Side-chain changes in a nanobody modelled against a Rhodobacterales host attachment protein

The starting design is a 126-residue nanobody that sits across a helical stretch and a neighbouring strand of a host attachment protein from Rhodobacterales. All structures and binding effects described here are computed, not measured in a laboratory.

Target sequence, possibly one domain of the protein: MKTLRTLYLLASEEDFRLLRTDEPQLKVLAHRKADDFADVAYRYPSEQSHNHGGPGAPGFDTGATANKTEQERIRFARHIVETLQDEWSTGNHDRIVIAAGPKLLGQLRDEMPAGLHAHVAAELHKDLMKIPLHDLSAHFADVSVSATGP

Starting design: QVQLQESGGGLVQAGGSLRLSCAASGGTSSIRLMAWFRQAPGKAREFAAGIYTGSGRTDYEDSVKGRFTISRDNAKNTMYLQMNSLKPEDTAVYYCAAEKRTDVPGTDISVNIDYWGKGTQVTVSS

This is the structural model for those sequences.
Amino acid sequence: MKTLRTLYLLASEEDFRLLRTDEPQLKVLAHRKADDFADVAYRYPSEQSHNHGGPGAPGFDTGATANKTEQERIRFARHIVETLQDEWSTGNHDRIVIAAGPKLLGQLRDEMPAGLHAHVAAELHKDLMKIPLHDLSAHFADVSVSATGP
Amino acid sequence: QVQLQESGGGLVQAGGSLRLSCAASGGTSSIRLMAWFRQAPGKAREFAAGIYTGSGRTDYEDSVKGRFTISRDNAKNTMYLQMNSLKPEDTAVYYCAAEKRTDVPGTDISVNIDYWGKGTQVTVSS
Repeated sequence: MKTLRTLYLLASEEDFRLLRTDEPQLKVLAHRKADDFADVAYRYPSEQSHNHGGPGAPGFDTGATANKTEQERIRFARHIVETLQDEWSTGNHDRIVIAAGPKLLGQLRDEMPAGLHAHVAAELHKDLMKIPLHDLSAHFADVSVSATGP
Repeated sequence: QVQLQESGGGLVQAGGSLRLSCAASGGTSSIRLMAWFRQAPGKAREFAAGIYTGSGRTDYEDSVKGRFTISRDNAKNTMYLQMNSLKPEDTAVYYCAAEKRTDVPGTDISVNIDYWGKGTQVTVSS
């Protein structure tokens, strides 16, 4: 019986981890935070001063902050997908498994190129970022036997 | 059970065009992604073009961008690949693929099940 080399992406709104099987253990390949990306962590000063009614007004601040938070979330998802794609391209993996809360998972699917998505075997609709590494294998047990066609 | 039927392959001279079709039938309501893969002699099967059934978004492998166009007829559950400006390097067996998402009962897990057509040969001569 051949064990599939699974690339795991675990993500929250704040950080993500890439893991791989390293039997009998898991190996962390990457752990990055949203704050690690400048276009997610920063607002450009010229944009803020140009949008005088947005950042400076309570109603516009709330509206502008909500729009920028959504854009920051989209940019973070884009960076997650880019990092996943880079690791997938090393050729050391057979399939992808993703774990994230439903909203972030939907955003990740929206950002993912179809060629990369075709290698996603399963999605766990929960945020596993707070689970210690040594406890993660139990959460993946139900997906360990997935098979793909030729 | 999803069945995929490809058609439209054949022999064509370089610079020519072909249009591939893939009809999906049987349990198609949960298909989220349809794609064309190709396998040249002695090479691994590789992604060429894909289309998401919900949004209609398309993606292409770099070597075919601008020459191949994927589309879908929602009413017929049929996907098309228009291949223009064909090159000898495009010679391959072209496979239709569909991805169906299935929830695992009693869990927060969804699995993706892939279905494949038999393939259709495309041969581009010099």

Residues are numbered sequentially along each chain, with no antibody numbering scheme. The binder's CDR1, CDR2 and nearby framework cover the target's helical stretch from Arg109 to Ala118. Its CDR3 loop runs alongside the strand, making backbone hydrogen bonds to the target's Ala121, Glu123 and His125. Each trial alters the best design so far and is compared with it.

Trial 1 combines R101I and N112Y in CDR3. The binder's Arg101 forms a salt bridge with the target's Glu123 but lies near the like-charged Arg109, while its Asn112 hydrogen-bonds to the backbone of Val120 and Ala121. Predicted binding improves, and both changes are carried forward. Tyr112 keeps the backbone bond to Ala121, lies against His117, Val120, Ala121 and Glu123, and hydrogen-bonds to Glu123. Ile101 only grazes Glu123, and the binder's Arg32 no longer sits close to Arg109. Broader packing and less charge repulsion could both contribute, but this trial cannot separate them.

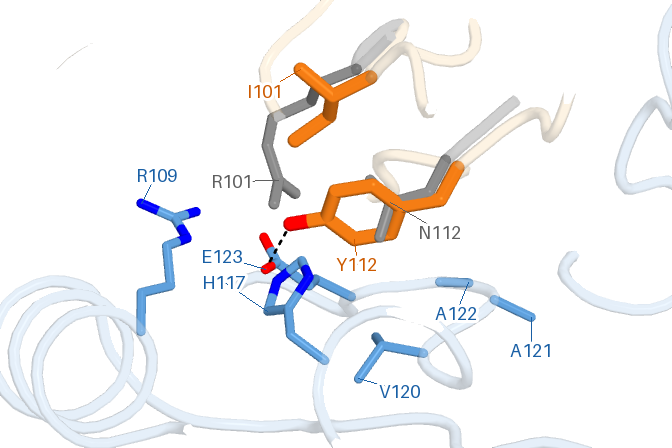
R101I and N112Y near the target's Arg109, His117 and Val120 to Glu123, with old side chains in gray, new ones in orange and target residues in blue. Throughout, dashed lines are the polar contacts of just the one model drawn; the text goes by what most predictions agree on, which may be fewer bonds.

Trial 2 pairs D108S with I113E in CDR3. The binder's Asp108 has a backbone hydrogen bond to the target's His125 and now a salt bridge with Lys126, whereas Ile113 has no lasting contact. The modelled hold on the target is about the same, so neither change is kept. Ser108 retains the backbone bond and rests against Lys126, and Glu113 makes no consistent contact. The salt bridge appears dispensable, unless the two changes offset each other.

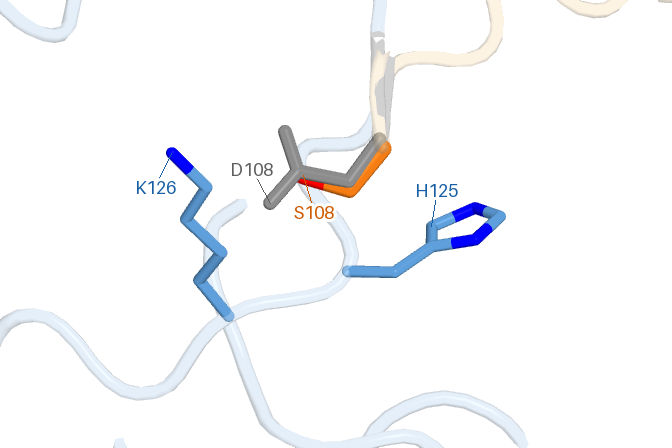
D108S beside the target's His125 and Lys126.

Trial 3 applies Y112N, taking away the ring that lies against the target's His117, Val120, Ala121 and Glu123. For predicted binding, the change is very harmful. Asn112 still bonds to Val120 and Ala121 but loses His117 and Glu123, and the binder's Arg32 again approaches Arg109. Because Ile101 remains, this comparison isolates a large contribution from the tyrosine, probably through its wider reach.

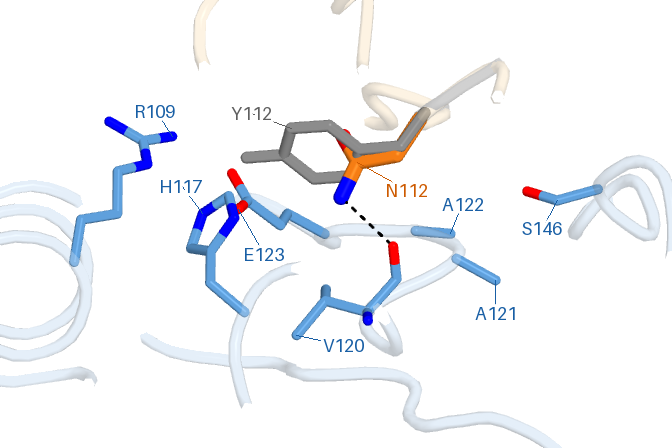
Y112N among the target's Arg109, His117 and Val120 to Glu123.

Trial 4 makes D114N in CDR3, where the binder's aspartate lightly brushes the target's Ala118 and Thr148. The change weakens predicted affinity and is dropped. Asn114 brushes only Ala118, while Tyr112 gains a hydrogen bond to His117. These small differences do not explain the loss.

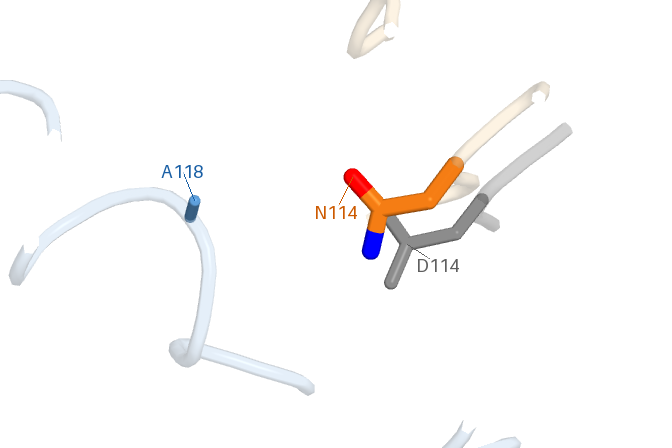
D114N near the target's Ala118.

Trial 5 introduces T53V at a CDR2 position with no regular target contact. Affinity is expected to stay about level, and Thr53 is retained. Valine also stays clear of the target, so exchanging a hydroxyl for a methyl probably matters little here. The bond from Tyr112 to the target's His117 appears again, without evident benefit.

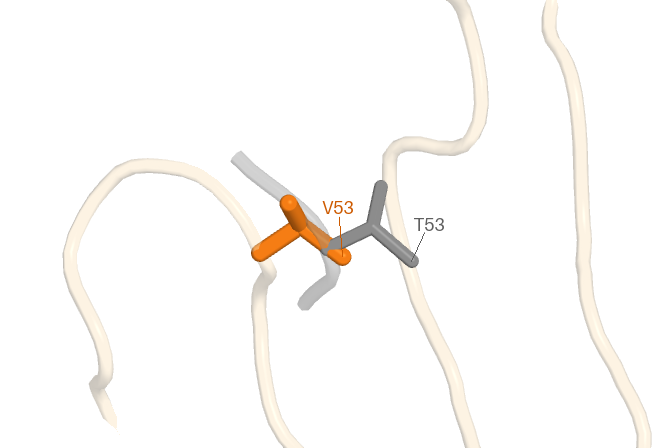
T53V, with no target residue near enough to be drawn.

Trial 6 tests D108H, replacing the aspartate that pairs with the target's His125 and Lys126. Computed binding deteriorates. His108 keeps the backbone bond and leans on His125, but has no contact with Lys126. Since serine is tolerated in trial 2, the lost charge is unlikely to be the whole cause, and the ring may fit poorly.

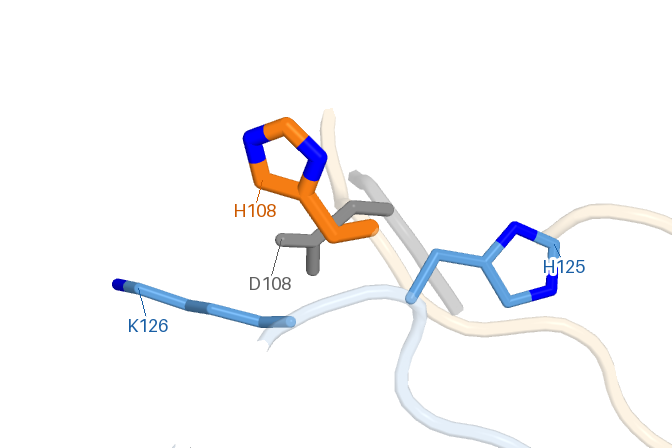
D108H beside the target's His125 and Lys126.

Trial 7 exchanges the same aspartate, with its backbone bond and salt bridge, through D108Y. The binder's predicted hold is far weaker. Tyr108 lies instead against the target's Ala122, Leu124, Asp142 and Val143. The backbone bond to His125 disappears, as do the bonds from the binder's Ser110 to Glu123 and His125. The large ring seems to pull CDR3 out of its strand pairing, a cost that the new packing does not repay.

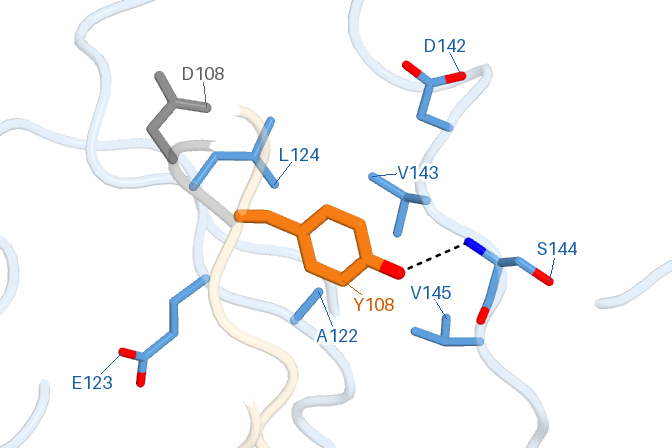
D108Y near the target's Ala122 to Leu124 and Asp142 to Val145.

Trial 8 makes S110F in CDR3. The binder's serine pairs with the backbone of the target's Glu123 and hydrogen-bonds to His125. The change is predicted to harm binding. Phe110 preserves the backbone pairing and lies against His125 without bonding to it, and the binder's Arg32 again nears Arg109. Loss of the hydroxyl is a likely cause, perhaps together with the added bulk.

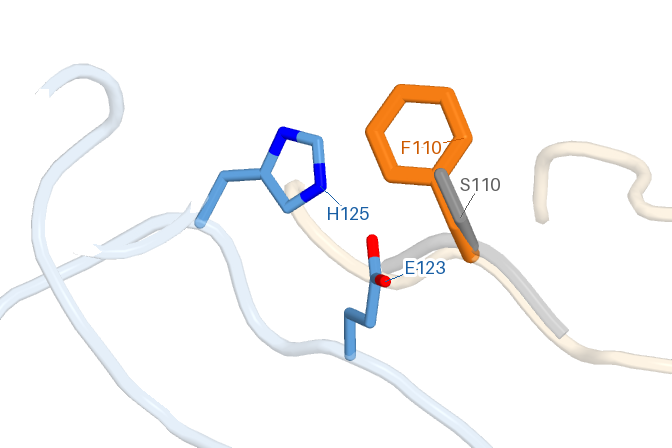
S110F beside the target's Glu123 and His125.

Trial 9 applies Y112Q to the tyrosine that spans the target's His117 and Glu123. The change greatly weakens predicted affinity. The variant has no reliably modelled position on the target, so its contacts cannot be read. Together with trial 3, this suggests that a polar amide cannot substitute for the broad aromatic surface.

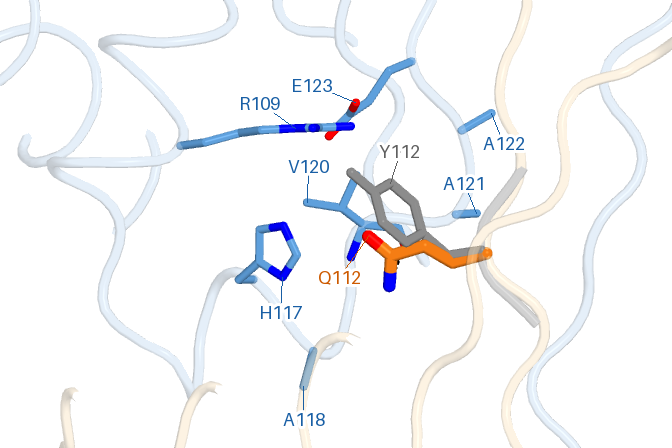
Y112Q with the target's Arg109, His117, Ala118 and Val120 to Glu123.

Trial 10 tests I101L, where the binder's isoleucine only skims the target's Glu123. Affinity will probably stay put, according to the prediction, and Ile101 remains. Leu101 makes faint contact with Arg109 and Glu123, while the binder's Leu33 loses its contact with Ala118. The shape of an uncharged side chain seems to matter little at this peripheral position.

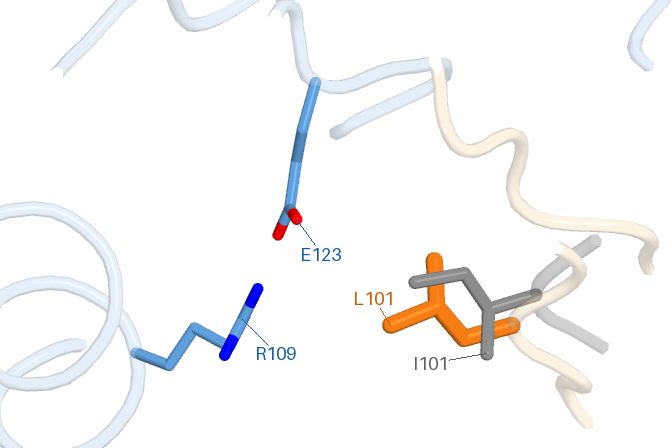
I101L near the target's Arg109 and Glu123.

Trial 11 introduces D108T at the aspartate bonded to the target's His125 and Lys126. Modelled binding declines. Thr108 keeps the backbone bond and touches both residues, but the salt bridge is gone and the binder's Ile109 loses contact with Val143. Given the serine, histidine and tyrosine results, this position may accept only a small side chain that does not branch close to the backbone.

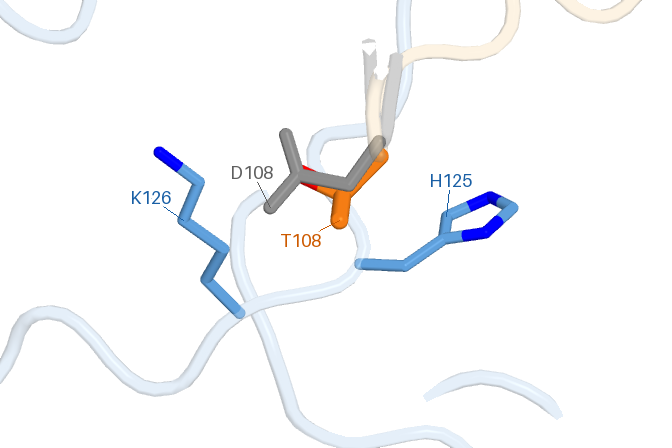
D108T beside the target's His125 and Lys126.

Trial 12 makes Y52V in CDR2, where the binder's tyrosine hydrogen-bonds to the backbone of the target's Met112 and covers Ala114. The computed hold on the target is weaker. Val52 makes no lasting contact, and the binder's Arg32 moves near Arg109. Valine is probably too short to reach this surface, and it has no hydroxyl to offer.

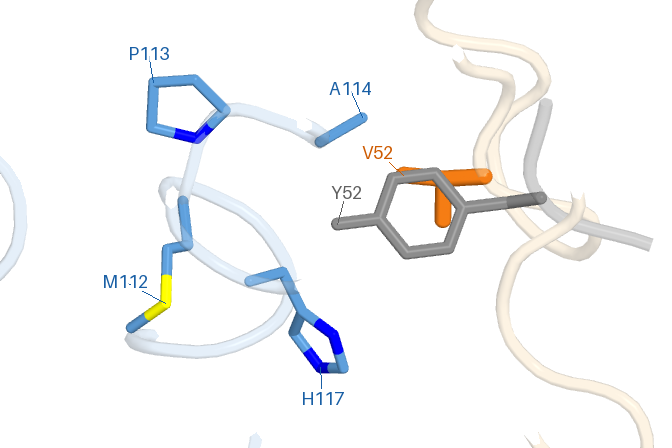
Y52V facing the target's Met112, Pro113, Ala114 and His117.

Trial 13 applies E99I in CDR3, replacing a glutamate that hydrogen-bonds to the target's His117. The change benefits predicted binding and is carried forward. Ile99 rests against Ala118, and the binder's Tyr52 and Tyr112 both hydrogen-bond to His117, although Ile109 loses contact with Val143. A nonpolar side chain probably suits the alanine and avoids the cost of shielding a charge from water, while the tyrosines satisfy the histidine.

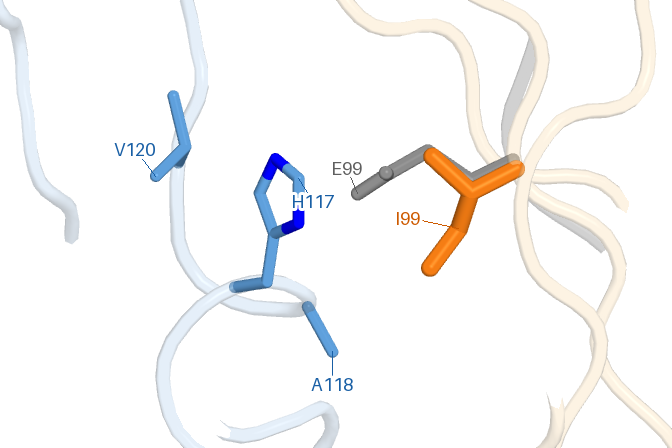
E99I beside the target's His117, Ala118 and Val120.

Trial 14 combines R57S in CDR2 with Y112N. The binder's Arg57 hydrogen-bonds to the backbone of the target's Met112, and Tyr112 now bonds to both His117 and Glu123. The pair lowers predicted affinity and is discarded. Ser57 no longer reaches the target, Asn112 contacts only Val120 and Ala121, and the binder's Asp59 shifts its backbone partner from Ala114 to Gly115. Losing the tyrosine could account for the decline, so the effect of R57S remains unresolved.

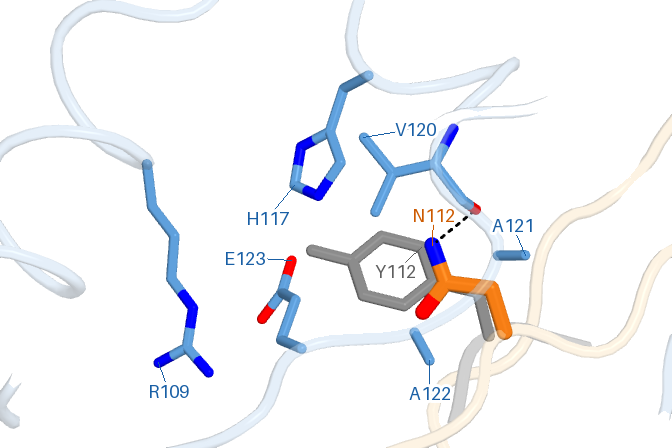
Y112N with the target's Arg109, His117 and Val120 to Glu123.

Trial 15 tests I109Y in CDR3, where the binder's isoleucine makes only glancing contact with the target's Glu123, Leu124, His125 and Asp142. Affinity is expected to decrease. Tyr109 settles against Leu124 and Val143, so the contacts alone do not account for the result. A ring may be awkward between the strand-pairing residues on either side.

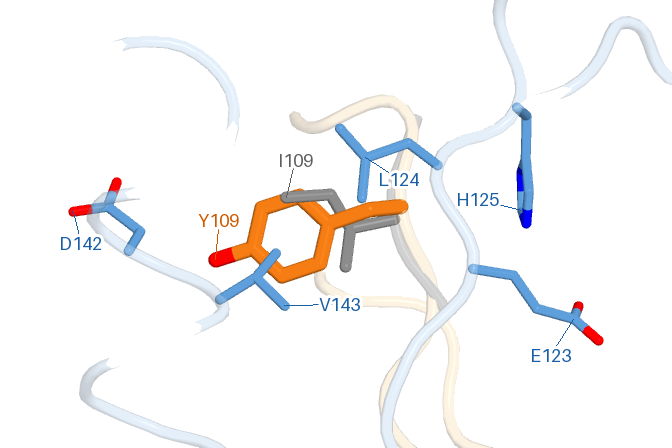
I109Y near the target's Glu123 to His125, Asp142 and Val143.

Trial 16 makes Y112F, removing the hydroxyl from the tyrosine bonded to the target's His117 and Glu123. Predicted binding worsens. Phe112 keeps the ring contacts and the backbone bond to Ala121, and adds contact with Ala122, but both side-chain hydrogen bonds vanish. The position therefore appears to use the hydroxyl as well as the ring.

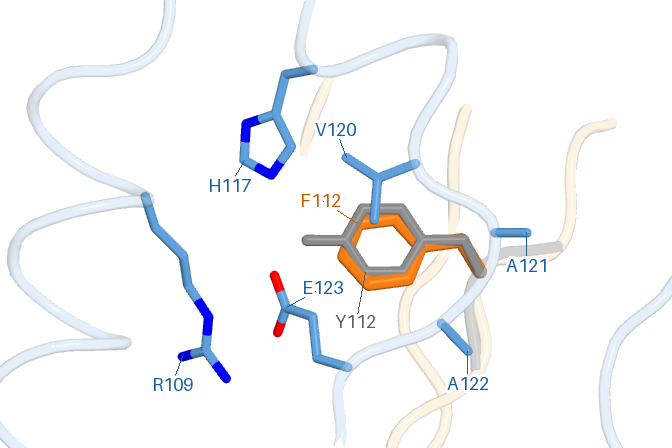
Y112F among the target's Arg109, His117 and Val120 to Glu123.

Trial 17 pairs G50E with R57G in CDR2. The binder's Gly50 just touches the target's Ala114, and Arg57 bonds to the backbone of Met112. The predicted hold is much weaker, and no dependable arrangement of the complex emerges. Glutamate may crowd a charge against Ala114, and glycine gives up the arginine's bond and may loosen the loop, but neither change can be blamed alone.

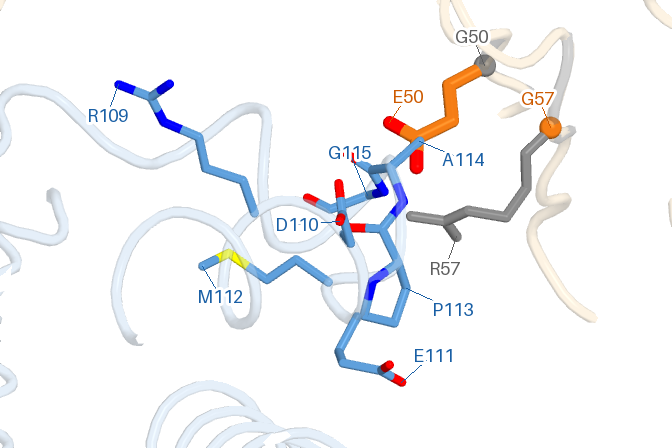
G50E and R57G, with the variant laid onto the earlier design's pose, near the target's Arg109 to Gly115.

Trial 18 introduces S110T at the serine that bonds to the target's Glu123 backbone and to His125. The change is beneficial for computed binding and is kept. Thr110 makes the same bonds, so the contacts do not explain the gain. Threonine retains the hydroxyl that phenylalanine lacks, and its branched side chain tends to favor an extended backbone, which may steady the strand pairing.

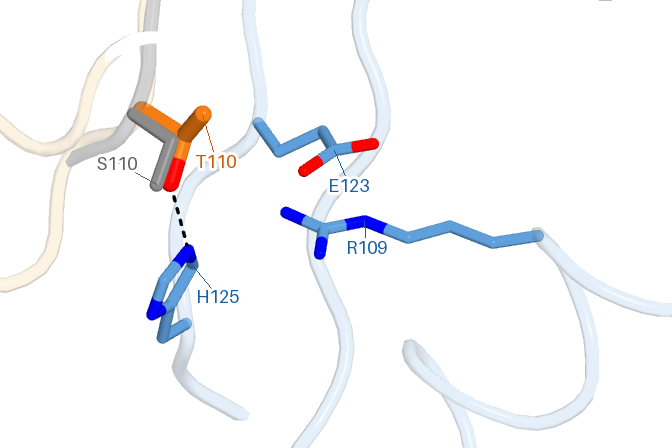
S110T near the target's Arg109, Glu123 and His125.

The best design overall carries E99I, R101I, S110T and N112Y, all in CDR3. It is predicted to bind far better than the starting design, and its interface is modelled with confidence.

Final design: QVQLQESGGGLVQAGGSLRLSCAASGGTSSIRLMAWFRQAPGKAREFAAGIYTGSGRTDYEDSVKGRFTISRDNAKNTMYLQMNSLKPEDTAVYYCAAIKITDVPGTDITVYIDYWGKGTQVTVSS

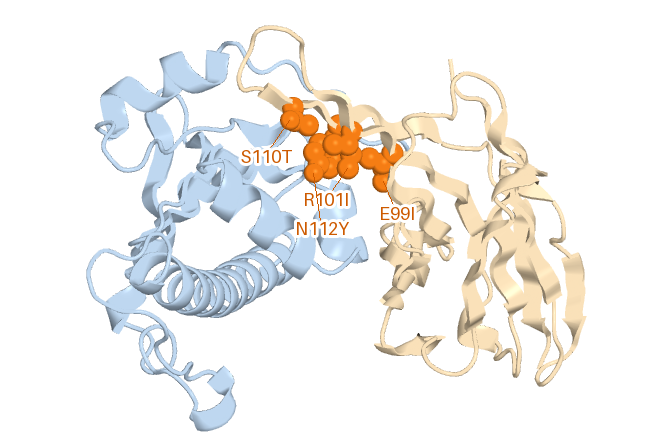
The whole final complex, with the target in pale blue, the binder in pale orange and side chains that differ from the start as orange spheres.

For this target, the predictions favor a CDR3 that pairs its backbone with the target's Ala121, Glu123 and His125. The clearest side-chain preference is tyrosine at binder position 112, with its ring against the target and its hydroxyl bonding to His117 and Glu123. Position 110 does best with threonine, which offers a small hydroxyl-bearing side chain to His125. Position 108 favors aspartate and may tolerate serine. Position 99 prefers nonpolar isoleucine against Ala118, while isoleucine and leucine serve about equally at 101.

On the helical side, the predictions favor keeping the binder's Tyr52 against the target's Ala114 and His117. The binder's Arg57 and Asp59 bond to the target backbone, and Leu33, Phe37 and Phe47 cover the stretch from Ala114 to His119, although none of these is tested alone. The predictions argue against rings at binder positions 108 to 110, threonine at 108, an amide or phenylalanine at 112, valine at 52, asparagine at 114, and G50E combined with R57G. Positive charge near the target's Arg109 may also be worth avoiding, though no trial isolates it. Added packing does not by itself improve predicted binding, especially when it costs hydrogen bonds along the strand.